# Side-chain replacements in a nanobody against mycothiol acetyltransferase

Target, mycothiol acetyltransferase: MSAEAQSEIIVRPVRDVDAEALGRVHAQCWHETYDHLISKAALEKVSPRRMAELWTHWAAQGPEFKMSVALVDREIVGFVGSGPARDKDAPAFRELYFIYLLDALHGTGIGQKLFDAAVEKDEPLYLWVAEDNPRAHRFYTRNGFALDGATHTEPFLGETLTEVRFVRS

Starting nanobody, numbered sequentially like the target: QVQLVESGGGLVQAGGSLRLSCAASGYTPSDFSEGWYRQAPGKERELVAGISYIIDSTYYADSVKGRFTISRDNAKNTVYLQMNSLKPEDTAVYYCAARDLSRPRASYWGQGTQVTVSS

This is the structural model for those sequences.
Amino acid sequence: MSAEAQSEIIVRPVRDVDAEALGRVHAQCWHETYDHLISKAALEKVSPRRMAELWTHWAAQGPEFKMSVALVDREIVGFVGSGPARDKDAPAFRELYFIYLLDALHGTGIGQKLFDAAVEKDEPLYLWVAEDNPRAHRFYTRNGFALDGATHTEPFLGETLTEVRFVRS
Amino acid sequence: QVQLVESGGGLVQAGGSLRLSCAASGYTPSDFSEGWYRQAPGKERELVAGISYIIDSTYYADSVKGRFTISRDNAKNTVYLQMNSLKPEDTAVYYCAARDLSRPRASYWGQGTQVTVSS
Repeated sequence: MSAEAQSEIIVRPVRDVDAEALGRVHAQCWHETYDHLISKAALEKVSPRRMAELWTHWAAQGPEFKMSVALVDREIVGFVGSGPARDKDAPAFRELYFIYLLDALHGTGIGQKLFDAAVEKDEPLYLWVAEDNPRAHRFYTRNGFALDGATHTEPFLGETLTEVRFVRS
Repeated sequence: QVQLVESGGGLVQAGGSLRLSCAASGYTPSDFSEGWYRQAPGKERELVAGISYIIDSTYYADSVKGRFTISRDNAKNTVYLQMNSLKPEDTAVYYCAARDLSRPRASYWGQGTQVTVSS
């Protein structure tokens, strides 16, 4: 039903109390994002509890790290993180670490609200994203990013994943 | 901030054993997955073994399966590579690397430790 048209949507900074819900949502987003790239057996080993432990750490990061959640009717449905570049040869000083939204909420504008919470207007930054993720590629292109030709293939969940780099100047 | 320091390399006879250590600082064990890579002269760096906290699993290259074991001591924030039945072709600089669990790419690298296996 059209409950989404009347749903309360909030984007706010991550809090300590969000960690358990974030662990579940993060794991689910990995299932949804990588199910065509990584075997189901590998994805089933992803532990929401261990991801929640990660989030207790991320929630305590200093102000250089911009971590926010999106809530629909008080339930966390997505999250975003940005901060200082982590690669030695980084093409910008800031990096979008992640942006994830449950599949059911794609196409609702919530992804853009999350992005805007982590990235300032016209801010230069870069990111890595799976090569075979056309929805994400369109989203980044719409937000002013372009591929710079960098790519890597790395082990992921005991298998491999190829990523490409997007840069916004 | 994040630092990785390898130790335990050296010269060893074929058939012998070595244990490499990677002392990590500047992060919490639950935040990262770690791996050992190696690079022989004139060759590309290759992943030898990996350990993922998120899925509680390990990975080994085919060339080292059954001979090498990766493990982690969370209290010491240290990753180990036990290398048994060493062969001359295992000669390389061994690098410890860590990846932020927000993406698969390894983000931090140690300076490397030399392993030389004589016949």

All structures and effects described here come from computation, and none has been measured experimentally.

## 1. Positions 56 and 101

Isoleucine in place of Asp56 in CDR2, with valine in place of Leu101 in CDR3, leaves computed binding essentially unchanged. The replacements remove a charge and shorten a hydrophobic side chain, but neither this variant nor the starting design docks convincingly, so there are no contacts to compare. The starting design remains the current lead.

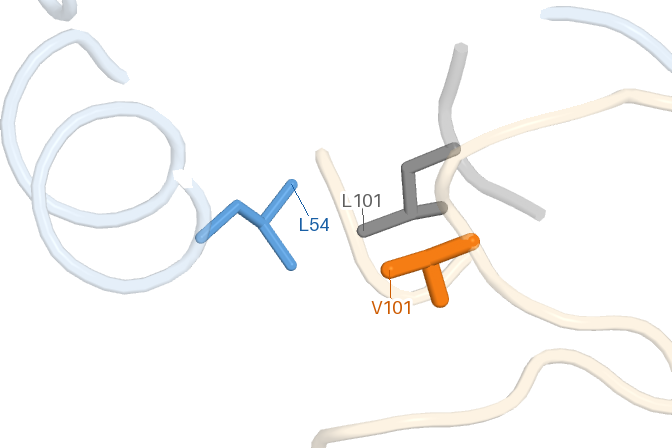
Valine in place of Leu101 with target Leu54, showing the old side chain in gray, the new in orange and the target in blue. These views use one predicted model apiece and draw its polar contacts as dashes; the text goes by what most predictions agree on, which may be fewer bonds.

## 2. Positions 28 and 103

Valine in place of Thr28 in CDR1, with aspartate in place of Arg103 in CDR3, is predicted to impair binding. One removes a hydroxyl and the other reverses a charge. With the docking still uncertain, neither can be blamed, and both are dropped.

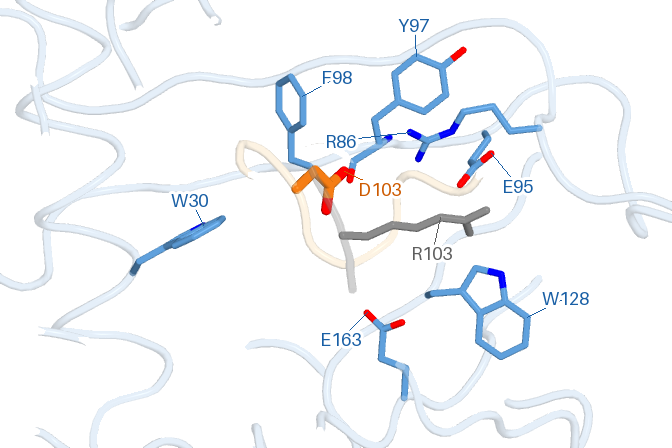
Aspartate in place of Arg103, with target residues including Arg86, Glu95 and Glu163.

## 3. Positions 103 and 105

With threonine in place of Arg103 and aspartate in place of Arg105, computed binding goes down. Again no reliable contacts are available. This variant and the previous one both make CDR3 more negative, which may suit the target poorly. Both arginines stay.

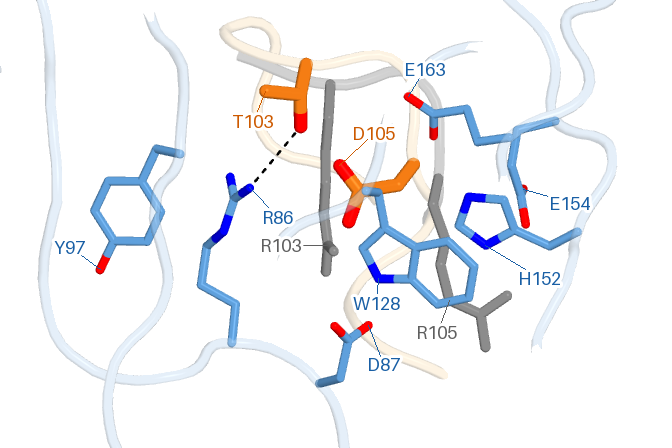
Threonine in place of Arg103 and aspartate in place of Arg105, with target Arg86, Asp87, Trp128 and Glu163.

## 4. Position 31

Leucine in place of Asp31 in CDR1 is predicted to improve binding greatly. A well-defined complex emerges, with Leu31 resting against Glu53 in a target helix. Aspartate would plausibly be repelled by that glutamate, whereas leucine can lie along its nonpolar stem. This variant becomes the current lead.

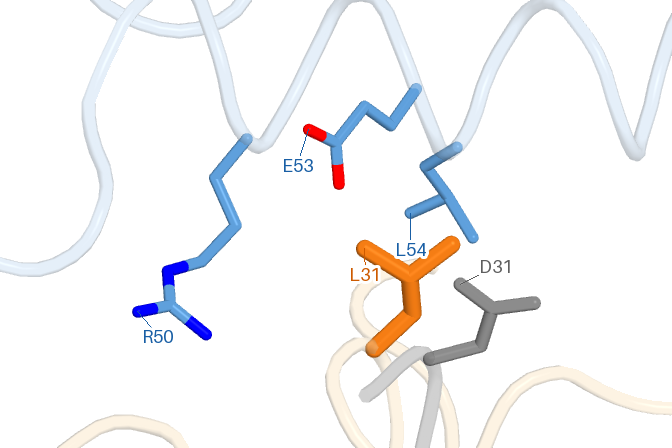
Leucine in place of Asp31, with the old binder overlaid on the new pose beside target Arg50, Glu53 and Leu54.

## 5. Position 100

Glutamate in place of Asp100 in CDR3 sends computed binding sharply down. The aspartate lies against target Trp58 and forms a salt bridge with target Arg86, while the variant has no dependable binding mode. Since the charge is the same, the extra methylene probably spoils the fit. Asp100 is retained.

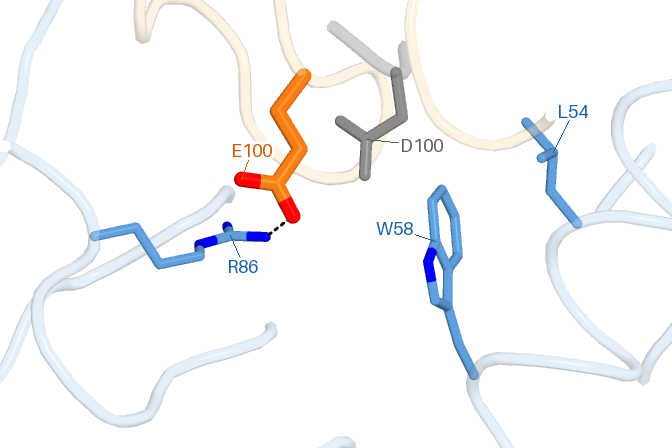
Glutamate in place of Asp100, with target Leu54, Trp58 and Arg86.

## 6. Position 54

Computed binding goes up with leucine in place of Ile54 in CDR2. Isoleucine touches target Arg50 and Leu157; leucine keeps Arg50 and exchanges Leu157 for Trp30, Val46 and Met51. Binder Phe32 also reaches target Trp30, while binder Leu101 moves from that residue to Trp55.

Branching farther from the backbone seems to let leucine settle more fully into this hydrophobic patch. The replacement joins Leu31 in the current lead.

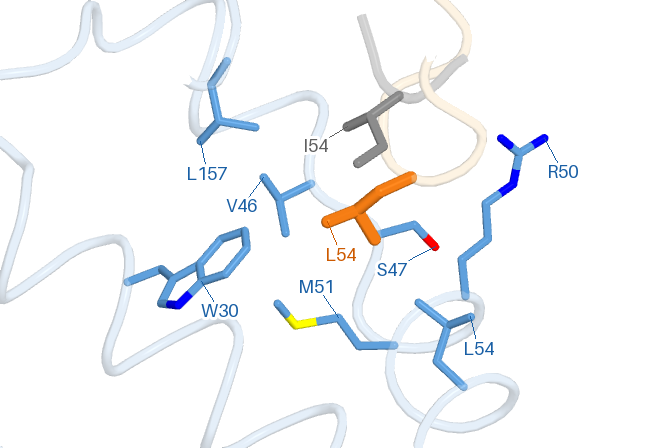
Leucine in place of Ile54, with target Trp30, Val46, Arg50, Met51 and Leu157.

## 7. Position 53

Glutamate in place of Tyr53 in CDR2 is predicted to impair binding. The tyrosine lies against target Arg50 and Leu54, hydrogen-bonds to Glu53 and makes a backbone hydrogen bond with Arg50. Glutamate holds no lasting contact, and the binder shifts, gaining some contacts but losing those from its Phe32 and Leu54 to target Trp30.

Losing the ring and bringing an acid near target Glu53 are both likely costs. Tyr53 stays.

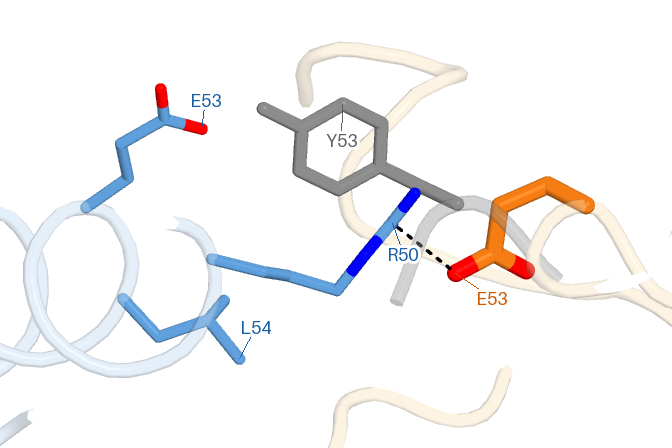
Glutamate in place of Tyr53, with target Arg50, Glu53 and Leu54.

## 8. Positions 99 and 107

With glutamine in place of Arg99 and threonine in place of Ser107, both in CDR3, computed binding falls steeply. Arg99 forms a salt bridge with target Glu154 and a hydrogen bond to the Pro155 backbone; glutamine merely grazes them. Ser107 hydrogen-bonds to target Arg86, whereas threonine only brushes Glu154.

The binder moves, and its framework Tyr37 loses a hydrogen bond to target Glu154. Either replacement could be responsible, and neither is kept.

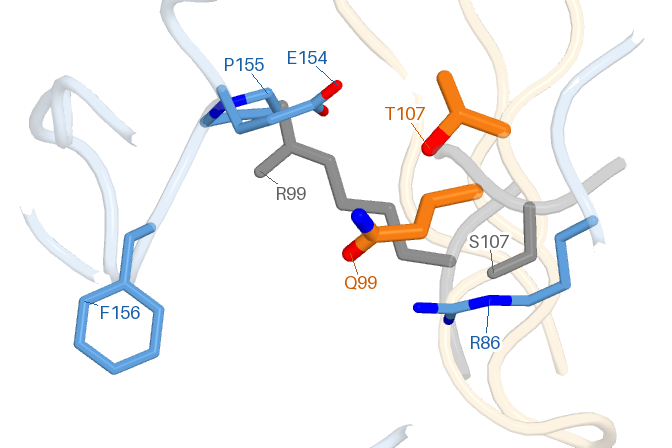
Glutamine in place of Arg99 and threonine in place of Ser107, with target Arg86, Glu154, Pro155 and Phe156.

## 9. Position 54

Histidine in place of the binder's Leu54 is predicted to impair binding severely. Where leucine meets target Trp30, Val46, Arg50 and Met51, histidine retains only Arg50. A flat, polar ring appears to fit this greasy patch less well than either leucine or isoleucine. The current lead keeps leucine.

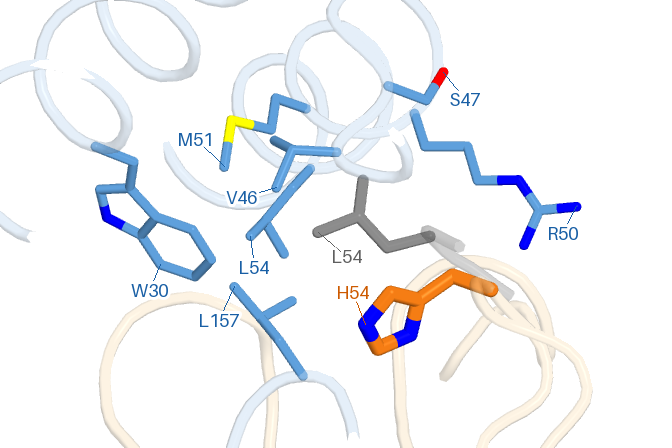
Histidine in place of binder Leu54, with target Trp30, Val46, Arg50 and Met51.

## 10. Position 108

Threonine in place of Tyr108 in CDR3 lowers computed binding drastically. The variant no longer docks reliably, although the tyrosine only skims target Arg86. So faint a contact does not explain the result; the ring may instead support the shape of CDR3. Tyr108 is kept.

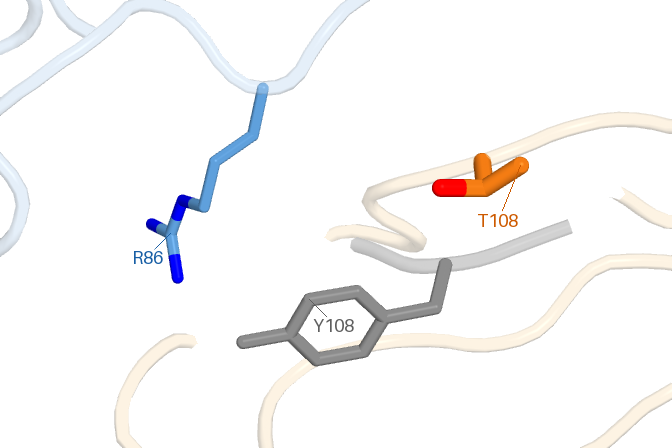
Threonine in place of Tyr108, with target Arg86.

## 11. Position 32

Computed binding goes down with leucine in place of Phe32 in CDR1. Both side chains touch target Trp30, so the contacts alone give no explanation. The larger aromatic ring may fill the space better, and it remains in the current lead.

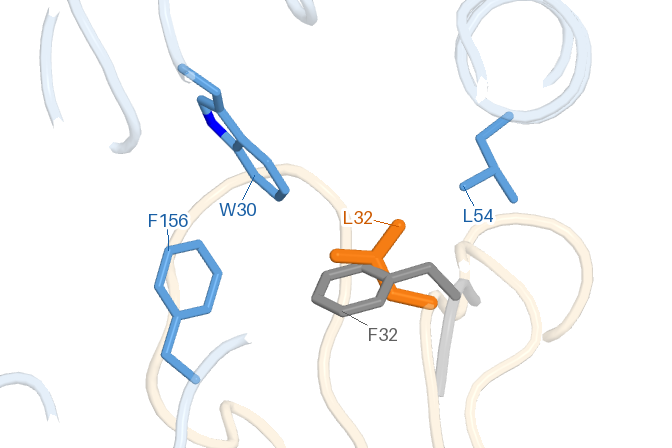
Leucine in place of Phe32, with target Trp30, Leu54 and Phe156.

## 12. Position 102

Tryptophan in place of Ser102 in CDR3 is predicted to impair binding heavily. Serine nestles against target Trp58, Tyr97 and Phe98 and hydrogen-bonds to Arg86. Tryptophan adds Trp55 but gives up Tyr97 and that bond, and binder Tyr37 loses its bond to target Glu154.

Despite its aromatic lining, this site seems to suit a small hydroxyl-bearing residue better than a bulky ring. Serine stays.

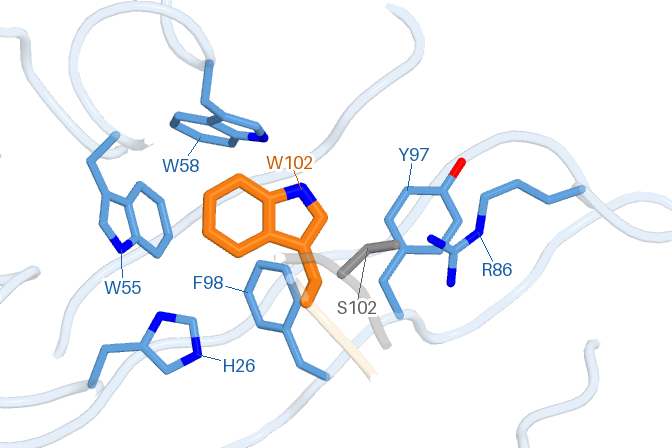
Tryptophan in place of Ser102, with target Trp55, Trp58, Arg86, Tyr97 and Phe98.

## 13. Positions 100 and 101

Alanine in place of Asp100, with phenylalanine in place of Leu101, brings a large drop in computed binding. No credible complex remains. Alanine cannot make the salt bridge to target Arg86, and phenylalanine may crowd the space leucine occupies among target His26, Met51, Leu54 and Trp55. The effects cannot be separated, and both replacements are discarded.

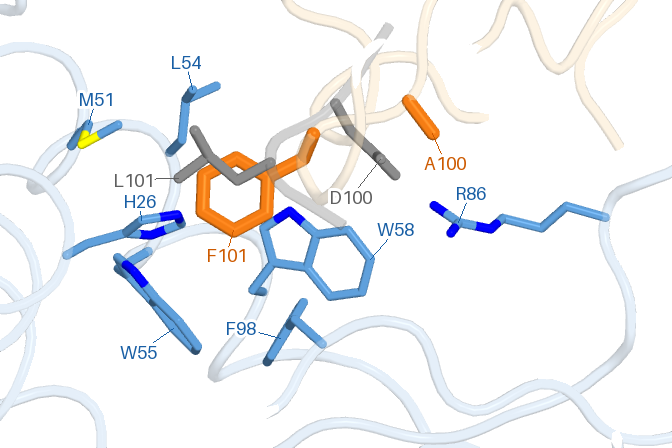
Alanine in place of Asp100 and phenylalanine in place of Leu101, with target His26, Met51, Leu54, Trp55 and Arg86.

## 14. Positions 100 and 105

With tryptophan in place of both Asp100 and Arg105, computed binding goes far down. Arg105 pairs with target Asp87 and lies along Trp128 and His152, while Asp100 pairs with target Arg86. Bulky neutral rings can form neither salt bridge, which may be why the docking becomes uncertain. Their separate costs are unknown, and the current lead stands.

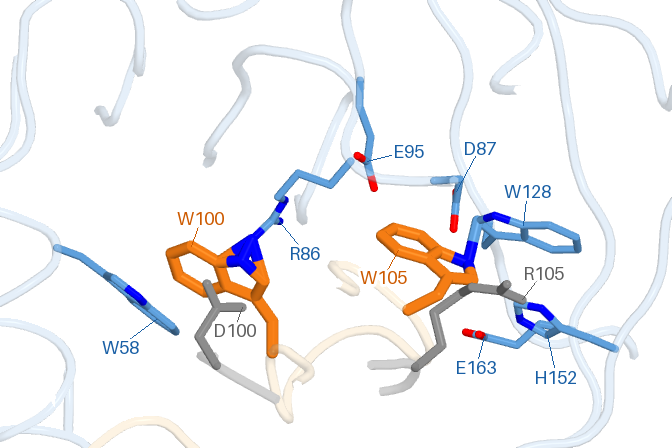
Tryptophan in place of Asp100 and Arg105, with target Trp58, Arg86, Asp87, Trp128 and His152.

## 15. Positions 99 and 104

Asparagine in place of Arg99, with valine in place of Pro104 in CDR3, is predicted to improve binding. Asparagine gives up arginine's bonds to target Glu154 and Pro155 and just brushes Phe156. Valine keeps proline's contacts with target Phe156, Leu161 and Glu163 and adds a backbone hydrogen bond to Glu163, plausibly because it has the amide hydrogen that proline lacks.

The binder also shifts: its Phe32 leaves target Trp30, while its Leu31 settles against target Glu53, Leu54 and His57. Neither replacement can be credited alone, but the Arg99 salt bridge is evidently dispensable in this combination. Both are carried forward.

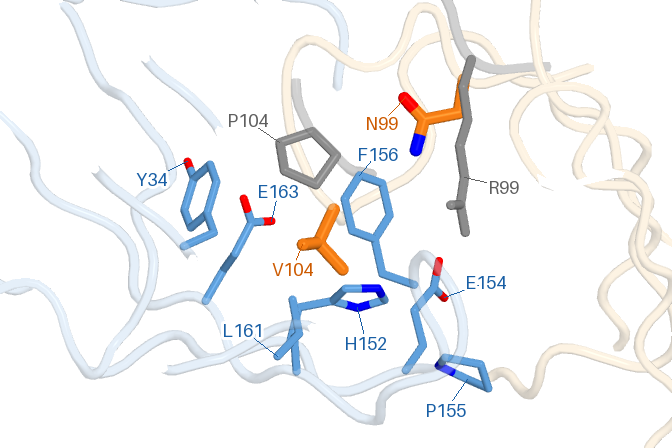
Asparagine in place of Arg99 and valine in place of Pro104, with target Glu154, Phe156, Leu161 and Glu163.

## What the predictions favor

The best design carries Leu31, Leu54, Asn99 and Val104, and its computed binding is far above that of the starting nanobody.

Final sequence: QVQLVESGGGLVQAGGSLRLSCAASGYTPSLFSEGWYRQAPGKERELVAGISYLIDSTYYADSVKGRFTISRDNAKNTVYLQMNSLKPEDTAVYYCAANDLSRVRASYWGQGTQVTVSS

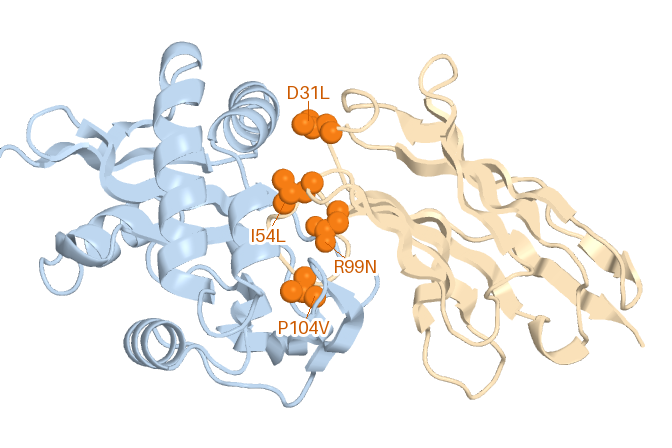
The final complex, with the target in pale blue, the binder in pale orange and the side chains that differ from the start as orange spheres.

Against the target's helices, the predictions favor hydrophobic side chains of the right shape. These are leucine at binder position 31 beside target Glu53, leucine at 54 against Trp30 and Val46, and aromatic rings at 32 and 53.

In CDR3 they favor a close polar fit around target Arg86: aspartate at 100, serine at 102 and possibly serine at 107, with Tyr108 alongside. Binder Arg103 and Arg105 meet the acidic target residues Asp87, Asp89 and Glu95, while Val104 bonds through its backbone to target Glu163. These last three positions, like 99 and 107, were changed only in paired replacements, so their individual importance is less certain.

The predictions argue against acids at binder positions 31 and 53, histidine at 54, a longer acid at 100, tryptophan at 102, trading away the rings at 32 and 108, and stripping the positive charge from 103 and 105.